Mutating a nanobody against a Corynebacterium isochorismatase

The target was a Corynebacterium isochorismatase, possibly a single domain of it: MATVDEVIHNITAKVADMLGVTPESIDPEEELFDQGLDSVRLMDLVTEIRNQGFDVDFADLAEDSRLSAWRAELEEAA

The starting binder was a 121-residue nanobody: QVQLQESGGGLVQPGGSLRLSCAASGRTSGIALMSWFRQAPGKEREFVAVALVRTGRTFYADSVQGRFTVSRDDAKNTVYLQMNSLKPEDTAVYYCAILVRRGSGGYVNYWGQGTQVTVSA

A model of the two together, with the target as the first chain:
Amino acid sequence: MATVDEVIHNITAKVADMLGVTPESIDPEEELFDQGLDSVRLMDLVTEIRNQGFDVDFADLAEDSRLSAWRAELEEAA
Amino acid sequence: QVQLQESGGGLVQPGGSLRLSCAASGRTSGIALMSWFRQAPGKEREFVAVALVRTGRTFYADSVQGRFTVSRDDAKNTVYLQMNSLKPEDTAVYYCAILVRRGSGGYVNYWGQGTQVTVSA
Repeated sequence: MATVDEVIHNITAKVADMLGVTPESIDPEEELFDQGLDSVRLMDLVTEIRNQGFDVDFADLAEDSRLSAWRAELEEAA
Repeated sequence: QVQLQESGGGLVQPGGSLRLSCAASGRTSGIALMSWFRQAPGKEREFVAVALVRTGRTFYADSVQGRFTVSRDDAKNTVYLQMNSLKPEDTAVYYCAILVRRGSGGYVNYWGQGTQVTVSA
């Protein structure tokens, strides 16, 4: 089972690849929707998080798409 | 089990405006977000705008920020796209999409048939 840190690291890398940027350039306090994410890619990310064993809800992650907020959601689900 | 009906597309001159509508009908409970995408000839479909249902927050692709506005009429399960200051590069088929919760943790995308927007002198 992946830890929250491992999941956030993997998701950040996947987001960076999706957006064509480096993982270090992604601001965890900015909405991913403001950084170019869309609902289709968001669904892929949520699916990955759930595949790693975290029972998170798409609507919760969509309504606050900051990686810092997602980390908090994952910690609550852990 | 959801049908999306788009309307409002057409031909417009640069600098003009159009308002697109997308009405959702059928089993519409559980809509989490409503989006607009577009596809220009020879290009991949790209994101335009999204409206989040719970908070009403909206987000836009950089290429349309400040020119396009997405809004909703929750009573009618309808999303709108107001397009101002249109440019030739906005020429595309515009698609409505909604994401609907179906069961525990499951979500389904429903797509409309698309409406043509052409911006030409």

The site combined nonpolar target residues, including Phe33, Val40, Met43, Phe58 and Ala62, with acidic ones such as Glu31, Asp57, Asp60 and Glu63. The nanobody met it with its framework and three binding loops, CDR1 to CDR3. Numbering here runs sequentially along each chain, without an antibody scheme. All structures and binding outcomes were computed, not measured. Each variant was made from the current lead, initially the starting binder.

The variant with tyrosine in place of Arg57 and proline in place of Tyr107 looked like a far worse binder in the prediction. No reliable pose emerged. Arg57, in CDR2, had formed a salt bridge with target Glu31, while Tyr107, in CDR3, had lain against target Met43, Asp57 and Phe58. Either mutation could have been responsible.

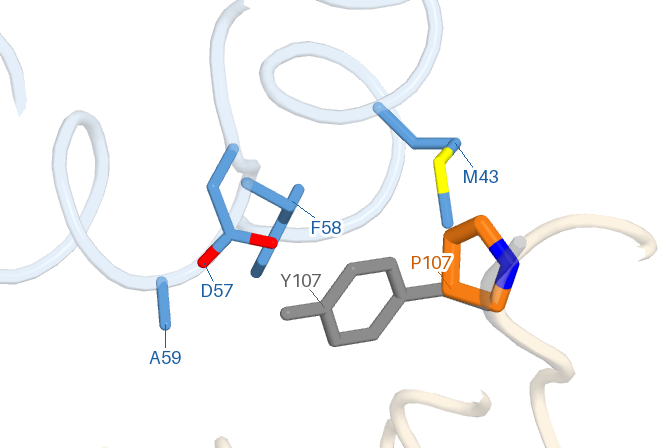
Proline in place of Tyr107, overlaid on the earlier pose, with the old side chain gray, the new orange, and target Met43, Asp57 and Phe58 blue. In every panel, a dashed line is a polar contact in that particular model; the text goes by what most predictions agree on, which may be fewer bonds.

For tyrosine in place of Thr55 and lysine in place of Arg57, the predicted outcome was a large loss of affinity, with no dependable pose. Thr55, in CDR2, had hydrogen-bonded to target Glu63. Lysine preserved the positive charge, so its shorter reach or tyrosine's bulk may have mattered.

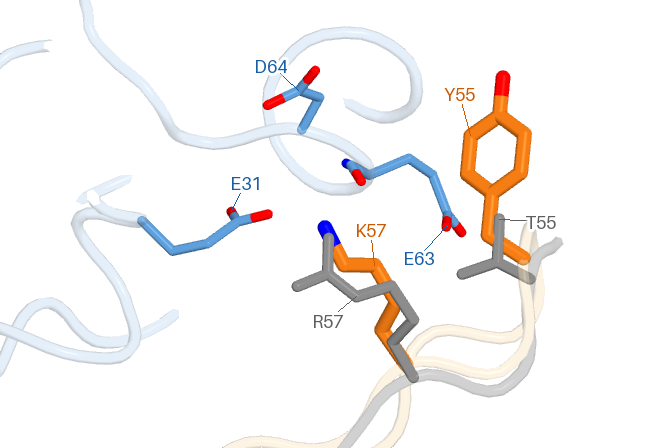
Tyrosine and lysine in place of Thr55 and Arg57, overlaid on the earlier pose beside target Glu31 and Glu63.

With asparagine in place of Leu52, the modelled binder fell far short of the current lead. This CDR2 leucine had rested against target Phe33, Ala62 and Glu63. The variant could not be placed confidently, perhaps because a polar amide suited that largely nonpolar contact poorly.

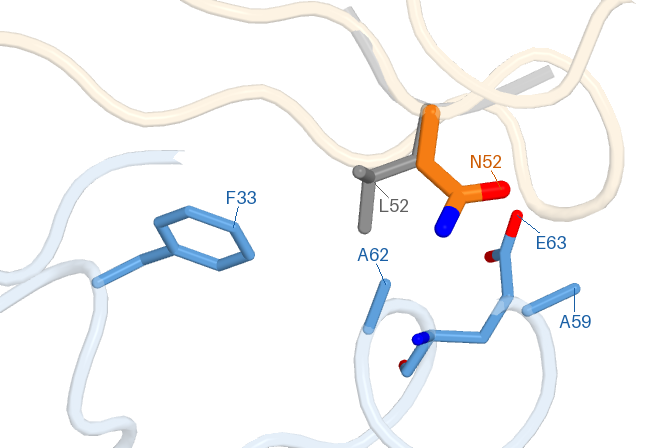
Asparagine in place of Leu52, overlaid on the earlier pose beside target Phe33, Ala62 and Glu63.

The computed effect of glycine in place of Leu99 was strongly negative, and the pose became uncertain. Leu99, in CDR3, had covered target Met43 and Phe58. Removing its side chain probably left a cavity and loosened the loop.

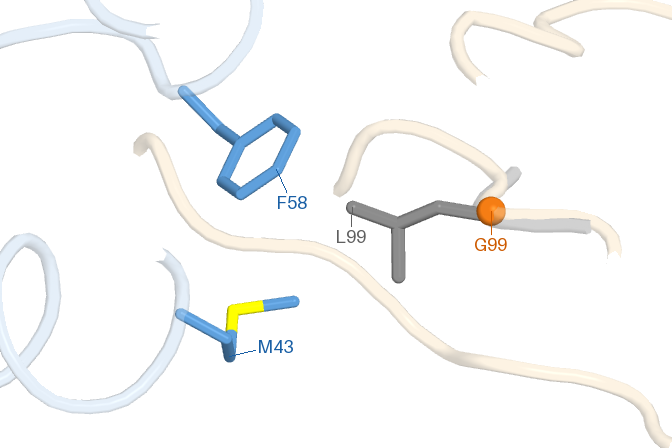
Glycine in place of Leu99, overlaid on the earlier pose beside target Met43 and Phe58.

The variant with arginine in place of Tyr107 was expected to bind far more weakly than the current lead. No convincing complex formed. Although arginine could in principle pair with target Asp57, tyrosine had already hydrogen-bonded there, and its ring presumably suited target Met43 and Phe58 better.

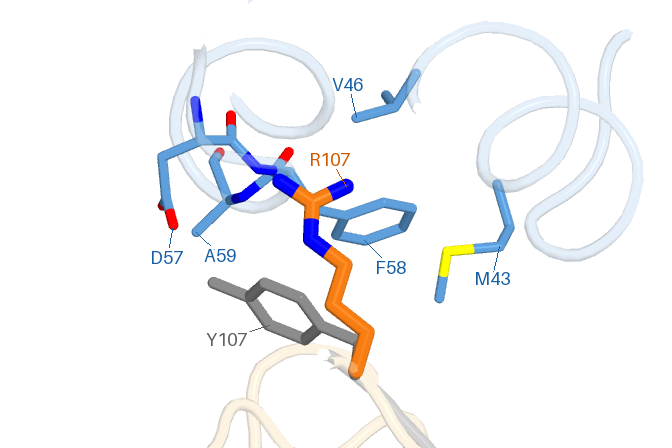
Arginine in place of Tyr107, overlaid on the earlier pose beside target Met43, Asp57 and Phe58.

Asparagine in place of Thr55 gave what looked like a worse binder in the prediction, with an unresolved pose. Asparagine can also form hydrogen bonds, but its longer side chain may have missed the geometry that threonine achieved with target Glu63.

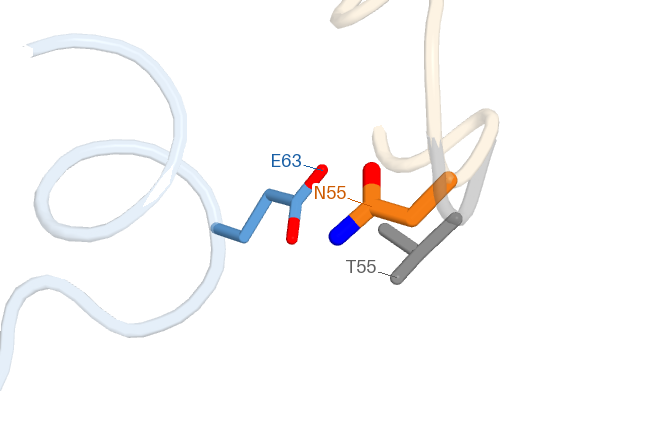
Asparagine in place of Thr55, beside target Glu63.

For asparagine in place of Ser35 and alanine in place of Tyr107, the predicted outcome was a loss of affinity. In CDR1, Asn35 turned a marginal contact with target Ser39 into a hydrogen bond, while binder Leu33 and Ser104 reached target Ala62 and Arg50, respectively. Ala107, however, kept target Phe58 but lost Met43 and Asp57, which may have outweighed those gains.

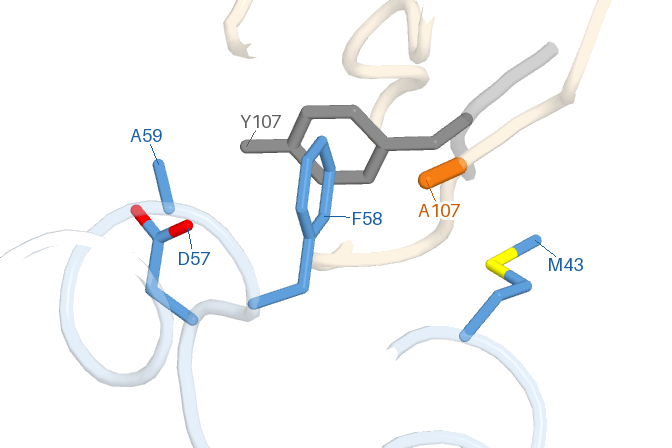
Alanine in place of Tyr107, with target Met43, Asp57 and Phe58.

With serine in place of Thr55, the modelled binder appeared to outbind the current lead, and replaced it. Serine kept the backbone and side-chain hydrogen bonds to target Glu63 while giving up threonine's packing there. The hydroxyl seemed to be the useful part, though the contacts did not explain the gain.

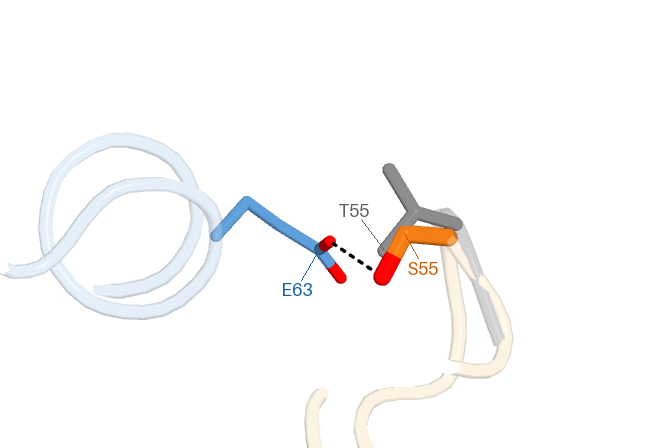
Serine in place of Thr55, beside target Glu63.

The computed effect of phenylalanine in place of Leu99 was positive. The ring retained target Met43 and Phe58 and extended to Ser39 and Val40, while binder Ala32 gained contact with target Ala59. The larger side chain probably filled the space more completely. Phe99 joined Ser55 in the current lead.

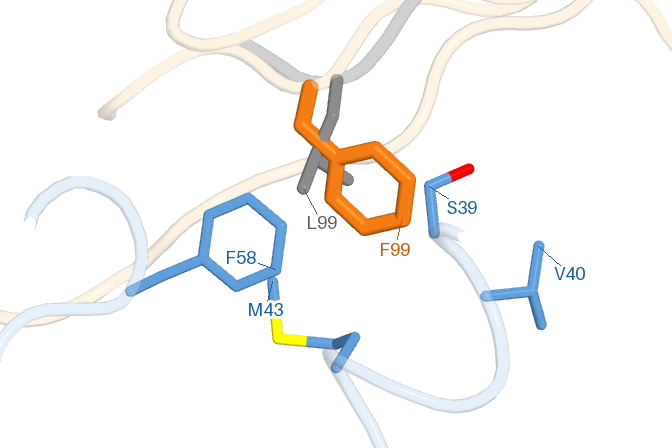
Phenylalanine in place of Leu99, with target Ser39, Val40, Met43 and Phe58.

The variant with aspartate in place of Ser104 was expected to bind about as tightly as the current lead. Neither residue at this CDR3 position touched the target consistently, which may explain the tolerance, although binder Tyr107 lost its packing against target Asp57. The mutation was not kept.

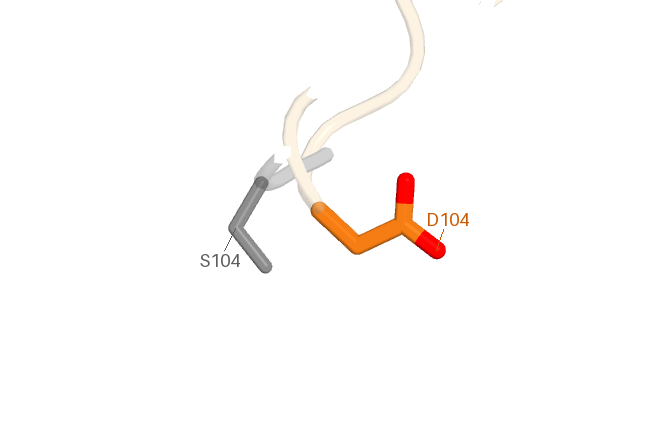
Aspartate in place of Ser104, with no target residue near enough to draw.

Phenylalanine in place of Leu33 gave what looked like a far worse binder in the prediction. This CDR1 position kept target Ser39 and Phe58 and added Met43 and Ala62. Elsewhere, binder Leu52 left target Ala62, binder Phe59 left target Glu31, and binder Tyr107 lost its hydrogen bond. The ring may have gained its contacts by wedging the surfaces apart.

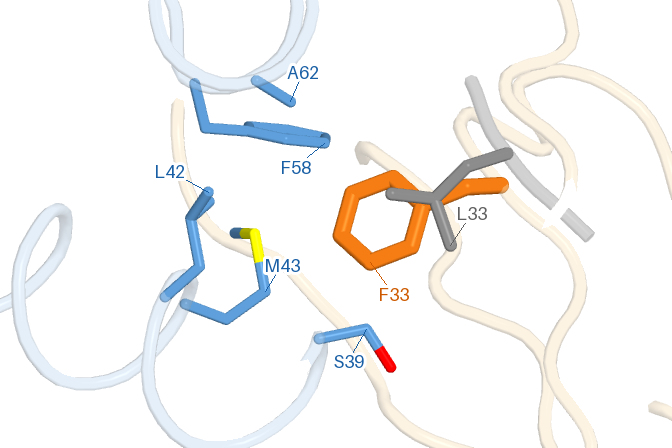
Phenylalanine in place of Leu33, with target Ser39, Met43, Phe58 and Ala62.

For serine in place of Phe99, the predicted outcome was a large loss of affinity. Serine made no lasting target contact, and binder Ala32, Leu33 and Tyr107 also lost interactions, suggesting that the ring had supported the surrounding interface.

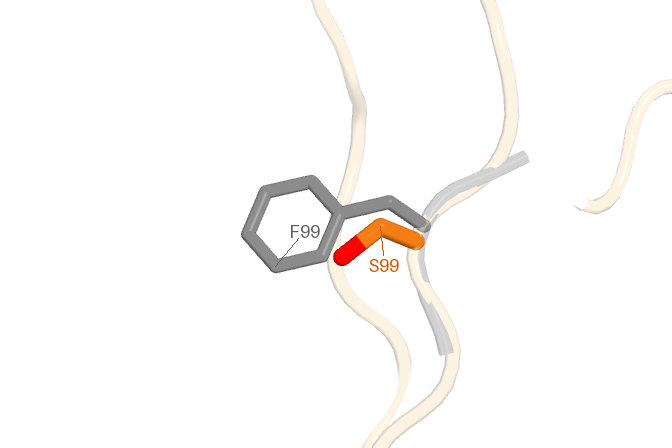
Serine in place of Phe99, with the old binder overlaid on the new pose and no target residue near enough to draw.

With proline in place of Leu33 and threonine in place of Phe59, the modelled binder greatly underperformed the current lead and had no trustworthy pose. Phe59, in CDR2, had spanned target Glu31, Phe33 and Asp34. Threonine may have been too small, or proline may have distorted CDR1.

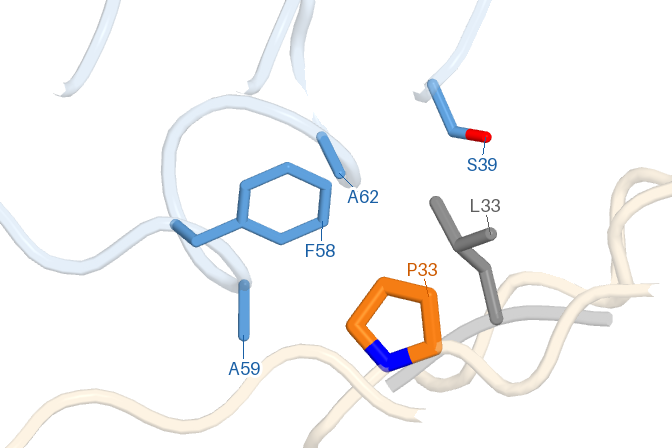
Proline in place of Leu33, with target Ser39 and Phe58.

The computed effect of methionine in place of Leu52 and lysine in place of Arg101 was negative. Met52 kept target Ala62 and Glu63 and regained Phe33, which leucine no longer touched in the current lead. Lys101, in CDR3, preserved the salt bridge to target Asp57. These contacts left the decline unexplained.

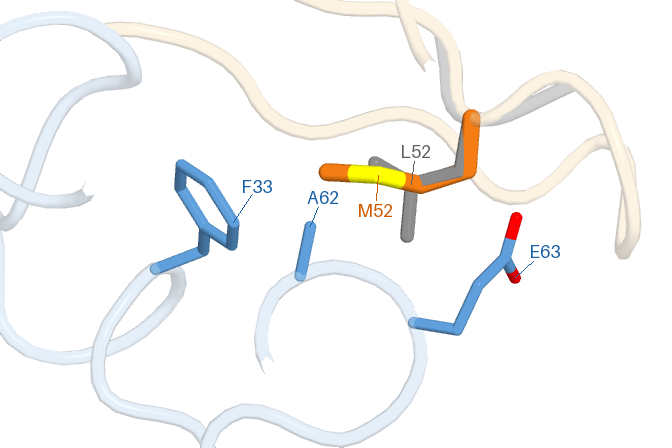
Methionine in place of Leu52, with target Phe33, Ala62 and Glu63.

The variant with valine in place of Leu52 and tryptophan in place of Tyr107 was expected to bind far more weakly. Its placement was doubtful. Valine may have fallen short of target Ala62, or tryptophan, bulkier and lacking a hydroxyl, may have fitted poorly beside target Asp57.

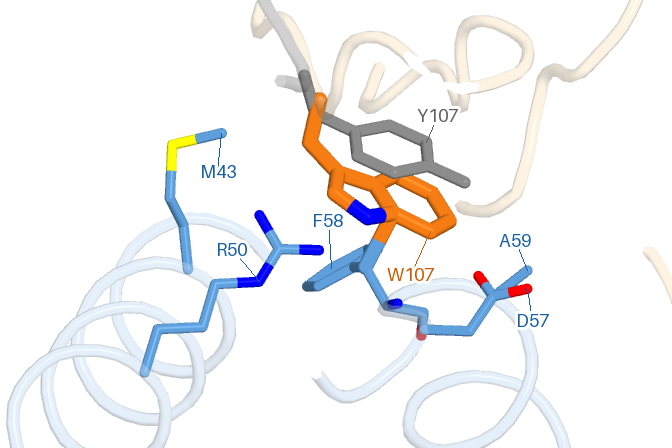
Tryptophan in place of Tyr107, with target Met43, Arg50, Asp57 and Phe58.

Proline in place of Arg57 and leucine in place of Gly105 gave what looked like a far worse binder, with no reliable predicted pose. Proline removed the charge that had paired with target Glu31. Gly105 had only grazed target Arg50, but may have given CDR3 necessary flexibility.

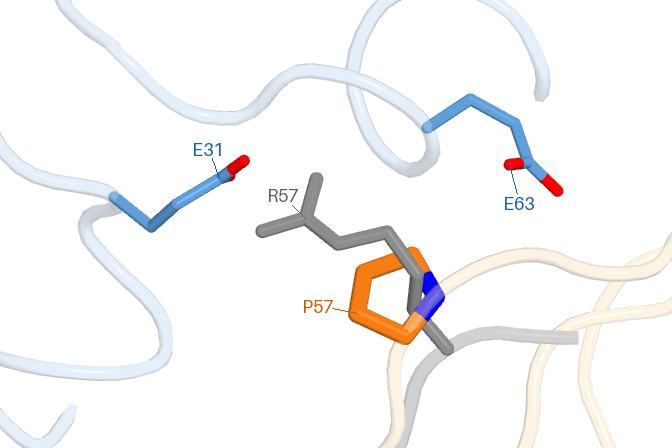
Proline in place of Arg57, overlaid on the earlier pose beside target Glu31 and Glu63.

For aspartate in place of Leu33, the predicted outcome was a large loss of affinity. The binder adopted a different pose, trading leucine's packing against target Ser39 and Phe58 for a salt bridge to target Arg50. Burying a charge in the original position was probably too costly.

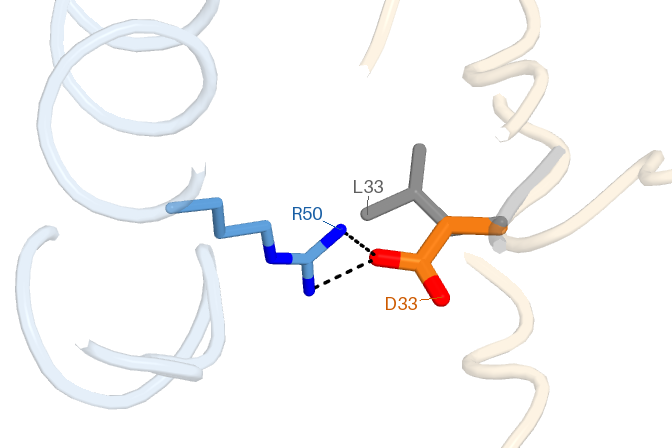
Aspartate in place of Leu33, beside target Arg50, with the old binder overlaid on the new pose.

With tyrosine in place of Val53 and glutamine in place of Asn109, the modelled binder appeared to outbind the current lead. In CDR2, Tyr53 merely brushed target Glu63, as valine had. In CDR3, Asn109 had scarcely reached target Val40, whereas the longer glutamine settled against target Met43. Binder Arg57 lost its packing against target Glu31 but kept the salt bridge. Neither mutation was tested alone, and both were carried forward.

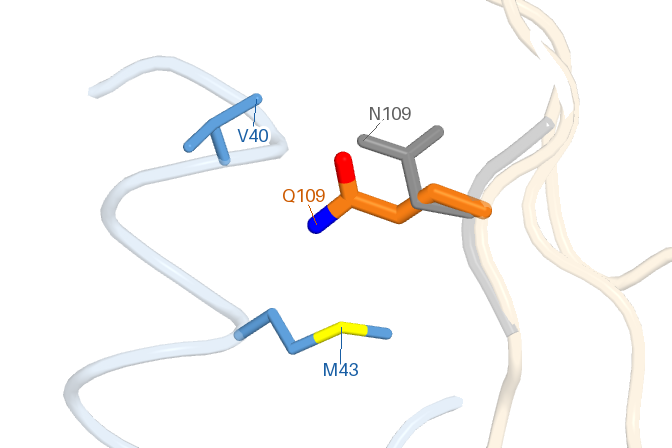
Glutamine in place of Asn109, with target Val40 and Met43.

The computed effect of asparagine in place of Phe99 and histidine in place of Arg101 was strongly negative, leaving no credible pose. Asparagine removed the ring covering target Val40, Met43 and Phe58, while histidine, mostly uncharged at neutral pH, was unlikely to sustain the salt bridge to target Asp57.

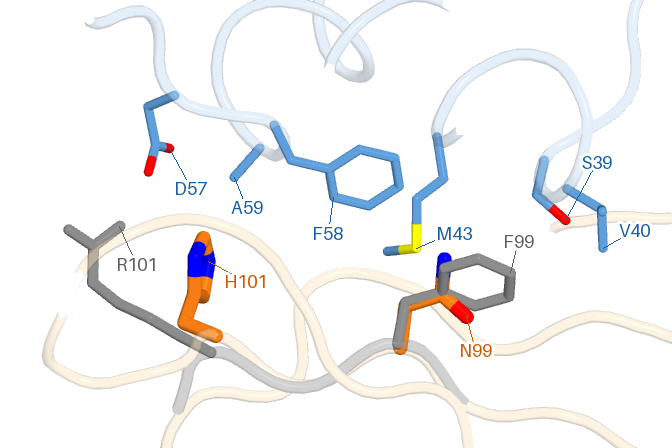
Asparagine and histidine in place of Phe99 and Arg101, overlaid on the earlier pose beside target Met43, Asp57 and Phe58.

The best design carried Tyr53, Ser55, Phe99 and Gln109. It had a confidently modelled interface and was predicted to bind far better than the start.

Its sequence was: QVQLQESGGGLVQPGGSLRLSCAASGRTSGIALMSWFRQAPGKEREFVAVALYRSGRTFYADSVQGRFTVSRDDAKNTVYLQMNSLKPEDTAVYYCAIFVRRGSGGYVQYWGQGTQVTVSA

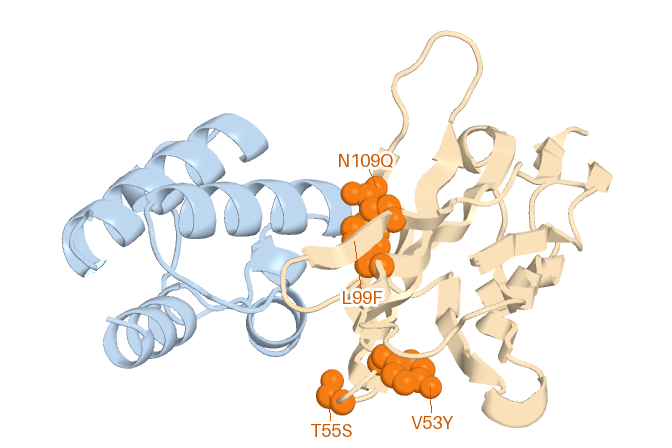
The final complex, with the target pale blue, the binder pale orange and the mutated side chains as orange spheres.

The predictions favored a closely fitted nonpolar core around target Met43 and Phe58. On the binder, this meant phenylalanine at 99, leucine at 33, and tyrosine at 107, which also hydrogen-bonded to target Asp57. Binder Leu52 and Phe59 extended the packing to target Ala62 and Phe33, respectively. Framework Phe37, Phe47 and Trp111, never varied, covered target Asp38 and Val40.

Around that core, the favored design paired arginines at 54, 57 and 101 with target Asp60, Glu31 and Asp57, offered a small hydroxyl side chain at 55 to target Glu63, and included Tyr53 and Gln109 together. The predictions argued against small or polar residues at 99, phenylalanine or aspartate at 33, asparagine at 52 or 55, and arginine at 107. Proline at contact positions also fared poorly, though always alongside another mutation. Extra contacts did not ensure better predicted binding, particularly when existing ones were lost.